Side-chain replacements in a minibinder against a GTP cyclohydrolase 1 type 2 homolog

The target was the GTP cyclohydrolase 1 type 2 homolog from Oscillospiraceae.

Target sequence: MYTAGEVYAFIEEIAPFRLQESYDNSGLCVGNKGRKADKILLSLDCTIDVAREAADTGADLIVTHHPVIFRGIKKLDPDSVVGVLVRNDISVISAHTNFDSAVMNDILCKKLGLTPIDCIAEENGAKMGCICEQRGVTAEALADICKEKLGCPTVRYDKANDGLLKRIAVCSGSGGSFLGEVLSKGCDGYITGDVKHDIFVDAYNAGLVVFDAGHFYTEDIFCEYMQGLLKERFPDADISIAKSSGDVVVWHK

Starting minibinder sequence: SSYIFQLAVRLNGGLRRGEITADEKARQAMDAYREGRLTPFEARFLLRHAQSRDDTDEVREALREVQ

Co-folded model of the target and the binder:
């Protein structure tokens, strides 16, 4: 018989919650540490579909990357995501920016065949992103690697440089705000997600190739990685990735 | 820093419009580097971009100089 408190403590070992950004809400935001945690469901996001799957399958705990409560709640609708969770005694632990700092970007780099040698930024002892160096790769070839390794349907990138890219920054999720730091680190390429138009224009003007591989696809590795660790630590628990876990965004051809 | 961004935009714009050559971009990057206004990483970034436009002996020489 495992508890949510034991799972919380294990996640603290992997990715200390103190590393999270000041705006973040990583931790045990639904339920309490005394709650049962023998059936655990993993997902990047706790959508309404994931919450209902957890209820229908009798899950005790959902572990997510993105917090289910990120901004304060002024109204609690019993039919909302949080309402479904509370009514069904389902706890949620999220490992978000603390996981980005301690784990996510390193395993993302490994999946891409890149070796991190530095971080993009560090604030309050928490590192963010990775800087990698290698022999050289064209933007087209690097985009192909992203599609192959991450499974993203397409990759957008600016046409700033059609030569070889040697110094590559990597940041899971939505890292467009680090453009200045990436330039200061002397990078030729930058792989992230959710890249806005103005960031592409700035990067293009500066000579930096920014790649948008899709937020979901740069972070989906969370579920498989956490499942492996949780199964090893909690061998008697039922630990599965939610069947409804997936990108909510459709890429129309 | 904002300096690397502003310098890169100015030099890339001039290069794209044909107002300066890759060699001239390399010289300006090396001047800034030697004056301590760029780190080696920033200088190499500018030089590799110049190389992508025109892979000249002077651009290659500049890259070899920056460690």
């Amino acid at each position: 018989m495992y508890t949510a408190g034991e799972v919380y403590a294990f996640i603290e070992e992997i990715a200390p919650f103190r590393l999270q950004e000041s705006y973040d809400n990583s931790g045990l935001c639904v339920g309490n540490k005394g709650r049962k945690a023998d059936k655990i469901l993993l997902s990047l996001d706790c959508t309404i579909d994931v919450a209902r799957e957890a209820a229908d399958t009798g899950a005790d705990l959902i572990v997510t990357h993105h917090p289910v409560i990120f901004r304060g709640i002024k109204k609690l609708d019993p039919d909302s995501v949080v309402g479904v969770l509370v009514r069904n005694d389902i706890s949620v632990i999220s490992a978000h920016t603390n996981f980005d700092s301690a784990v996510m970007n390193d395993i993302l780099c490994k999946k891409l065949g890149l070796t991190p040698i530095d971080c993009i930024a560090e604030e309050n002892g928490a590192k963010m992103g990775c800087i990698c160096e290698q022999r050289g790769v064209t933007a087209e070839a690097l985009a192909d690697i992203c599609k192959e390794k991450l499974g993203c349907p397409t990759v957008r990138y600016d046409k700033a440089n059609d030569g070889l890219l040697k110094r590559i920054a990597v940041c899971s999720g939505s890292g467009g705000s680090f453009l200045g730091e990436v330039l200061s680190k002397g990078c030729d390429g930058y792989i992230t997600g959710d890249v806005k138009h103005d960031i592409f224009v700035d990067a293009y003007n500066a000579g930096l190739v920014v790649f948008d591989a899709g937020h979901f696809y740069t972070e989906d590795i969370f579920c498989e990685y956490m499942q492996g660790l949780l199964k090893e630590r909690f061998p008697d628990a039922d630990i599965s990735i939610a069947k409804s876990s997936g990108d909510v965004v459709v890429w129309h051809k | 820093s904002s300096y690397i961004f502003q310098l890169a935009v100015r030099l890339n714009g001039g290069l794209r419009r044909g107002e300066i050559t890759a060699d001239e971009k390399a010289r300006q990057a090396m001047d800034a580097y030697r004056e301590g206004r760029l780190t080696p990483f920033e200088a190499r970034f500018l030089l590799r971009h110049a190389q992508s436009r025109d892979d000249t002996d002077e651009v290659r020489e500049a890259l070899r100089e920056v460690q």

All structures and outcomes described here were computed, by assessing predicted interfaces, and none was measured.

Round 1 replaced E with G at position 42 and S with G at position 52, both in binder helix 3, and the variant ranked far lower than the starting design. E42 had rested against target S184 and S52 had hydrogen-bonded to target N161, but the variant could not be placed reliably on the target. Glycine removes both side chains and tends to loosen a helix, and either effect may have contributed. The starting design remained the parent sequence.

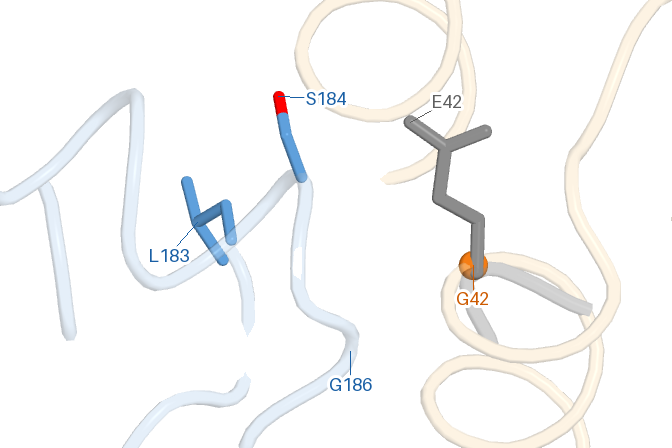
E to G at position 42, overlaid on the earlier pose near target L183, S184 and G186, with the old side chain gray, the new one orange and target residues blue. The close-ups each come from a single predicted structure, whose polar contacts are dashed; the discussion ignores those that don't recur across predictions.

In round 2, N to F at position 12 in helix 1 and F to R at position 45 in helix 3 sent computed binding sharply down. N12 had hydrogen-bonded to the backbone of target N205 and A206, while F45 had lain across target L183, G186, C187, D188, G207 and L208. No dependable complex emerged. Phenylalanine cannot supply those hydrogen bonds, and arginine probably suited the ring's site poorly, so either replacement could have been responsible.

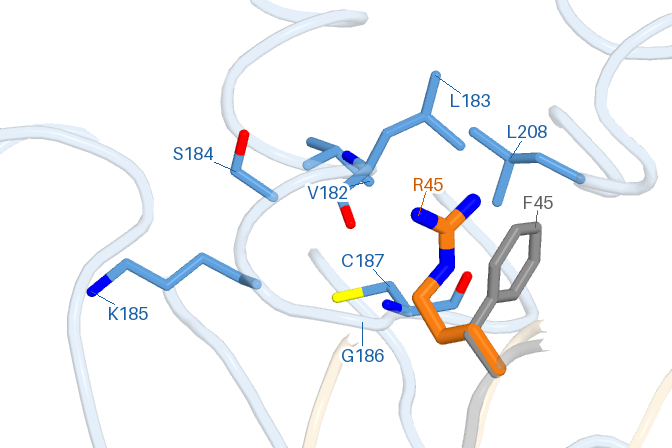
F to R at position 45, overlaid on the earlier pose near target L183, G186, C187 and L208.

Round 3 combined V to R at position 9 in helix 1 with F to E at position 41 in helix 3, and the modelled interface deteriorated severely. V9 had sat against target N205 and A206, and F41 against target R167. The variant's placement was uncertain, but a long, charged arginine may have been hard to fit where a compact valine had been.

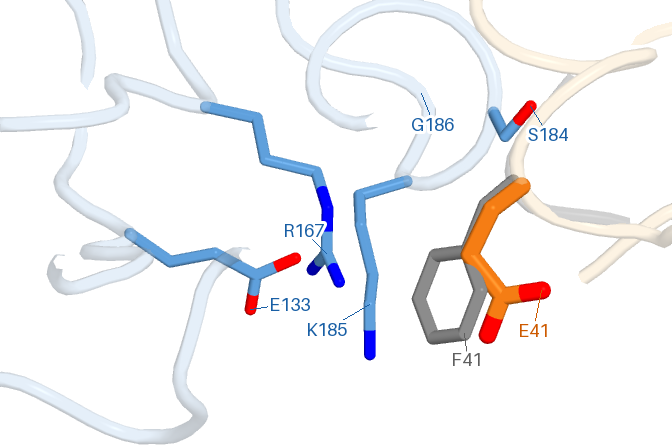
F to E at position 41, with target E133, R167, S184, K185 and G186.

With E to W at position 42 and R to F at position 48, both in helix 3, the round 4 variant ranked far lower. In the parent sequence, E42 touched target S184, while R48 lay along target K166, hydrogen-bonded to the G186 backbone and formed a salt bridge with D188. The loss of these polar links, or the bulk of tryptophan, could explain why no convincing binding mode was found.

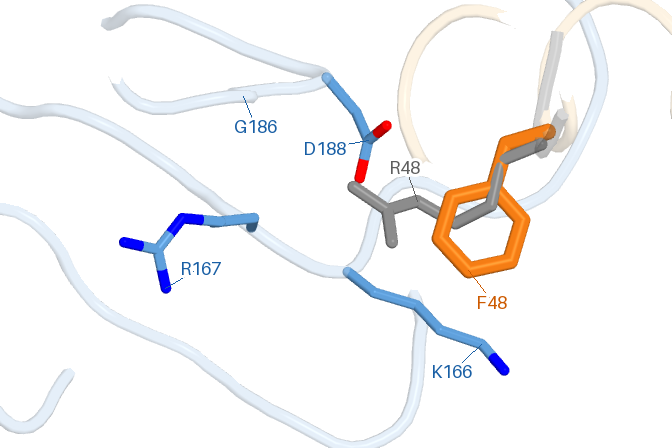
R to F at position 48, overlaid on the earlier pose near target K166, R167, G186 and D188.

Round 5 introduced S to V at position 1, in the N-terminal loop, and I to Y at position 4, in helix 1. Computed binding went down steeply. S1 had made a backbone hydrogen bond to target S184, and I4 a nonpolar contact with target L183. Tyrosine may have been too large there, although the variant gave no trustworthy structure in which to check.

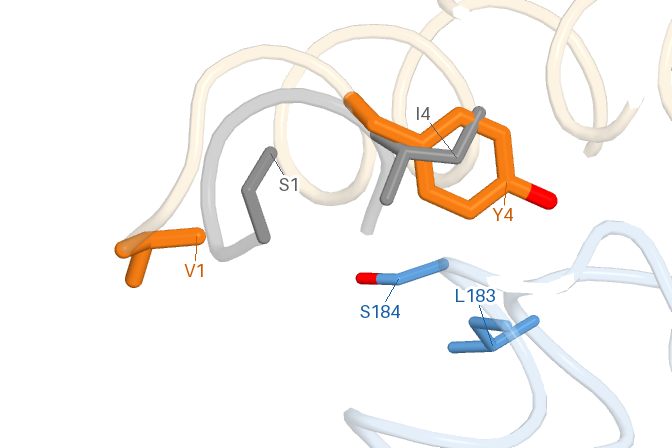
S to V at position 1 and I to Y at position 4, overlaid on the earlier pose near target L183 and S184.

In round 6, S to N at position 52 in helix 3 came with E to A at position 61 in helix 4, and the modelled interface improved. N52 kept the hydrogen bond that serine had made to target N161, settled against N161 and G163, and added a hydrogen bond to the target backbone at L164. Position 61 had no lasting target contact in either form. The longer reach of the amide was thus the likelier explanation, though it was not tested alone. Both replacements entered the parent sequence.

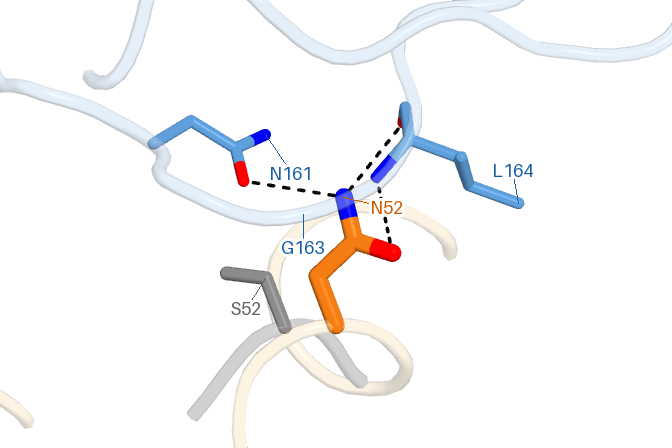
S to N at position 52, with target N161, G163 and L164.

Round 7 paired A to D at position 8 in helix 1 with R to Q at position 48 in helix 3, and ranked far lower than the new parent sequence. A8 had fitted against target A206, and R48 had paired with target D188. The variant had no credible placement. Aspartate presumably brought charge into a small nonpolar contact, while neutral glutamine could not preserve the salt bridge.

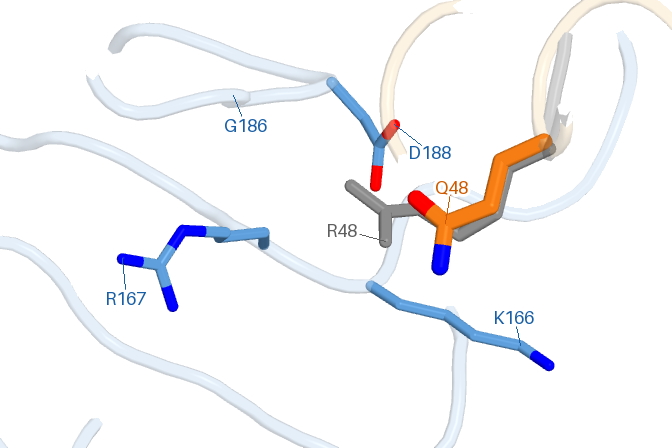
R to Q at position 48, overlaid on the earlier pose near target K166, R167, G186 and D188.

After F to Q at position 5 and R to F at position 16, both in helix 1, computed binding went far down in round 8. F5 had spanned target L183, D202 and A206, and R16 had leaned on target Y204. The prediction did not settle on a complex, perhaps because glutamine lacked the ring's broad nonpolar face or because phenylalanine lacked arginine's reach and polarity.

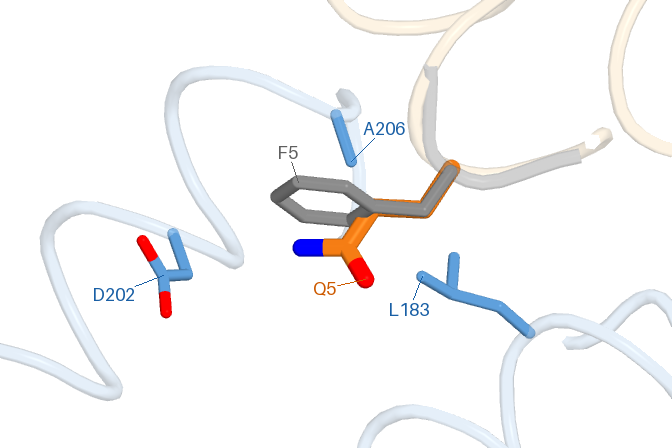
F to Q at position 5, overlaid on the earlier pose near target L183, D202 and A206.

Round 9 tested F to D at position 41 in helix 3 and V to A at position 66 in helix 4, and computed binding went up. Where F41 had simply rested against target R167, D41 formed a salt bridge with it. Position 66 stayed out of steady contact, so charge pairing was the plausible, though unisolated, cause. The acceptance of an acid here also cast suspicion on R9 in round 3, although glutamate need not behave like aspartate. D41 and A66 were carried forward.

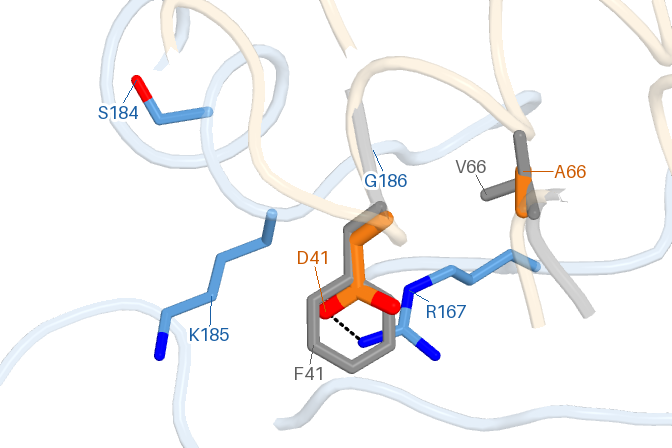
F to D at position 41 and V to A at position 66, with target R167, S184, K185 and G186.

Round 10 made two replacements in helix 1, I to T at position 4 and V to I at position 9, and the modelled interface deteriorated greatly. T4 lost the contact that isoleucine had made with target L183. I9 still touched target N205 but, unlike valine, no longer met A206. This face of the helix appeared sensitive to even modest changes of shape, though the two effects could not be separated.

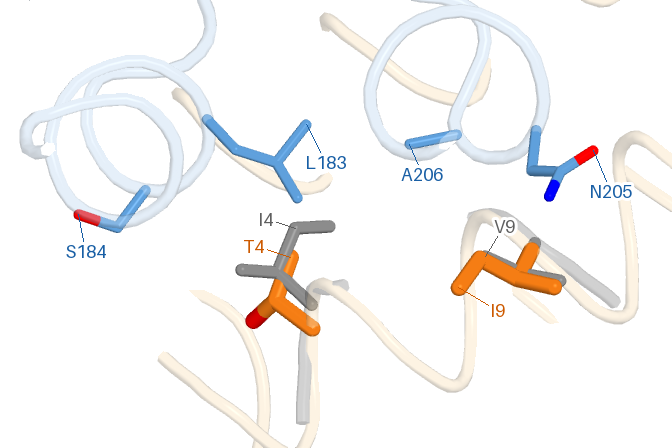
I to T at position 4 and V to I at position 9, with target L183, S184, N205 and A206.

The round 11 variant, with S to H at position 1 in the terminal loop and D to R at position 31 in helix 2, ranked higher. S1 had by then only grazed target S184, and H1 made an equally faint contact with target D202. Position 31 had no persistent target contact before or after. The contacts did not explain the gain, and both replacements joined the parent sequence.

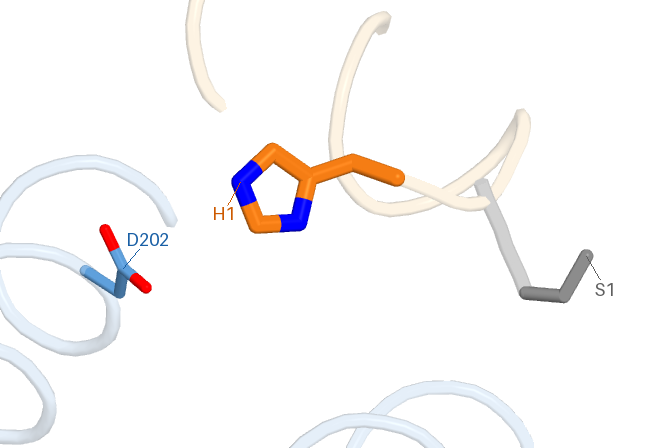
S to H at position 1 near target D202, with the old binder overlaid on the new pose.

In round 12, F to Y at position 5 and Q to R at position 6, both in helix 1, left computed binding essentially unchanged. Y5 retained the ring's contacts with target L183, D202 and A206 and added a hydrogen bond to D202, while neither residue at position 6 engaged the target steadily. The new bond may only have repaid the cost of taking the hydroxyl out of water. Neither replacement was kept.

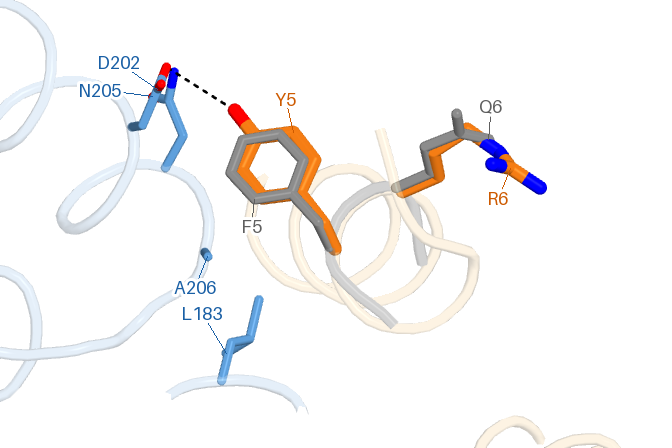
F to Y at position 5 and Q to R at position 6, with target L183, D202, N205 and A206.

Round 13 repeated Q to R at position 6, now with T to S at loop position 39, and ranked about level with the parent sequence. R6 again found no regular partner on the target, and serine brushed target S184 as lightly as threonine had. Both positions seemed peripheral, and the parent sequence stood.

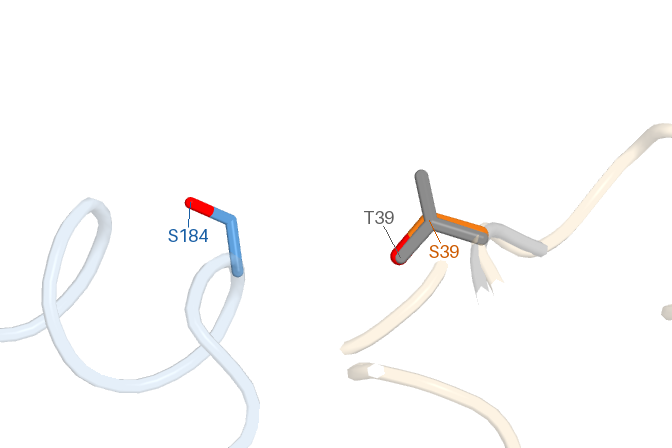
T to S at position 39, with target S184.

Round 14 brought E to L at position 42 and F to H at position 45 into helix 3, and the modelled interface deteriorated drastically. E42 had adjoined target S184, and F45 had covered target L183, G186, C187, D188 and G207. The variant could not be positioned with any certainty. The smaller, more polar histidine may have filled that site poorly, but the loss of E42 could also have mattered.

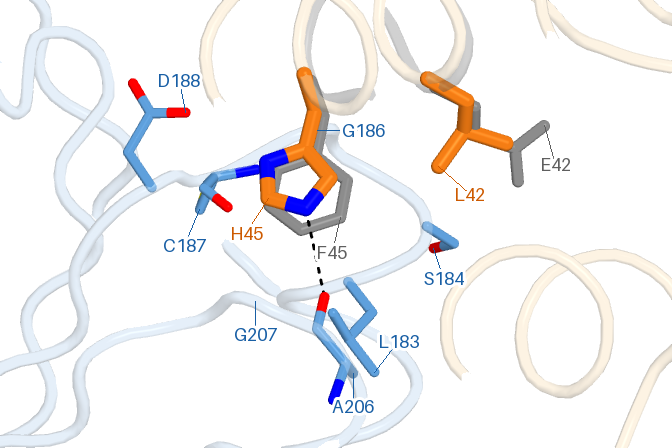
E to L at position 42 and F to H at position 45, with target L183, S184, G186, C187, D188 and G207.

In round 15, K to H at position 25 in helix 2 accompanied R to G at position 44 in helix 3, and computed binding went up. Neither position held a steady target contact before or after, although binder N52 gained close contact with target L164. A small shift of helix 3 was conceivable, but the contacts at the replaced positions offered no explanation. Both replacements were retained.

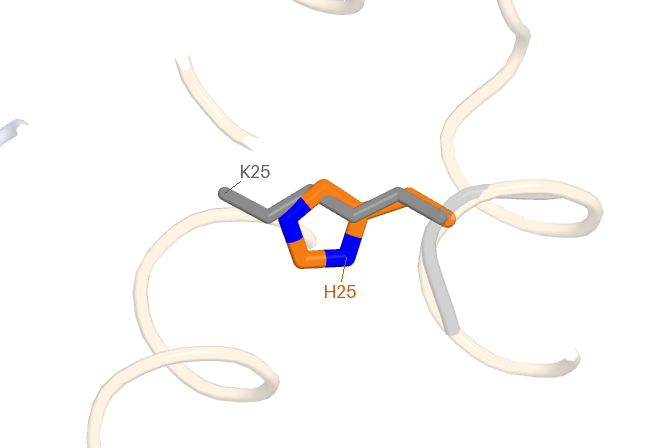
K to H at position 25, with no target residue near enough to be drawn.

The round 15 design was the best overall, ranking far higher than the start, and its interface was predicted with confidence. It carried H1, H25, R31, D41, G44, N52, A61 and A66.

Final minibinder sequence: HSYIFQLAVRLNGGLRRGEITADEHARQAMRAYREGRLTPDEAGFLLRHAQNRDDTDEVRAALREAQ

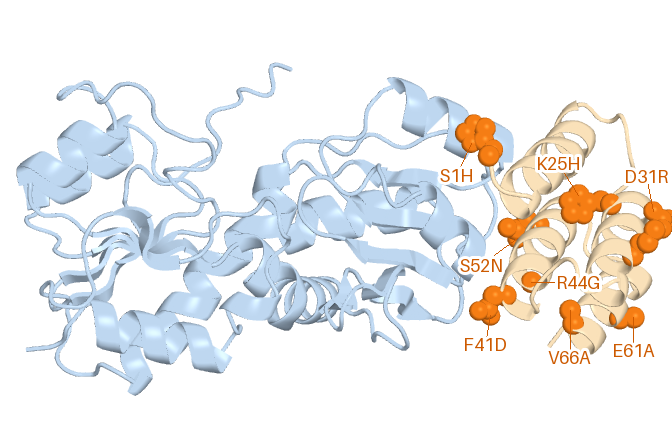
The final complex, with the target pale blue, the binder pale orange and side chains that differ from the start as orange spheres.

Because replacements came in pairs, the preferences of individual positions remained inferences. The predictions favored an interface carried by binder helices 1 and 3. On helix 1, they favored an aromatic ring, F or Y, at position 5 against target L183, D202 and A206, and compact nonpolar residues at positions 8 and 9 beside target A206. Hydrogen-bonding side chains, N12 and R16, reached target A206 and Y204 respectively. Isoleucine was the safest choice at position 4, although it was not among the final contacts.

On helix 3, the predictions favored phenylalanine at position 45 over the target patch around L183, G186 and G207, flanked by complementary charges: D41 for target R167 and R48 for target D188. E42 lay against target S184 and H49 against target N161 and G207, while an amide at position 52 suited the target loop from N161 to L164. The predictions disfavored variants that added charge or bulk at positions 8 and 9, put strongly polar residues at 5 or 45, or gave up I4, N12, R16, E42 or R48.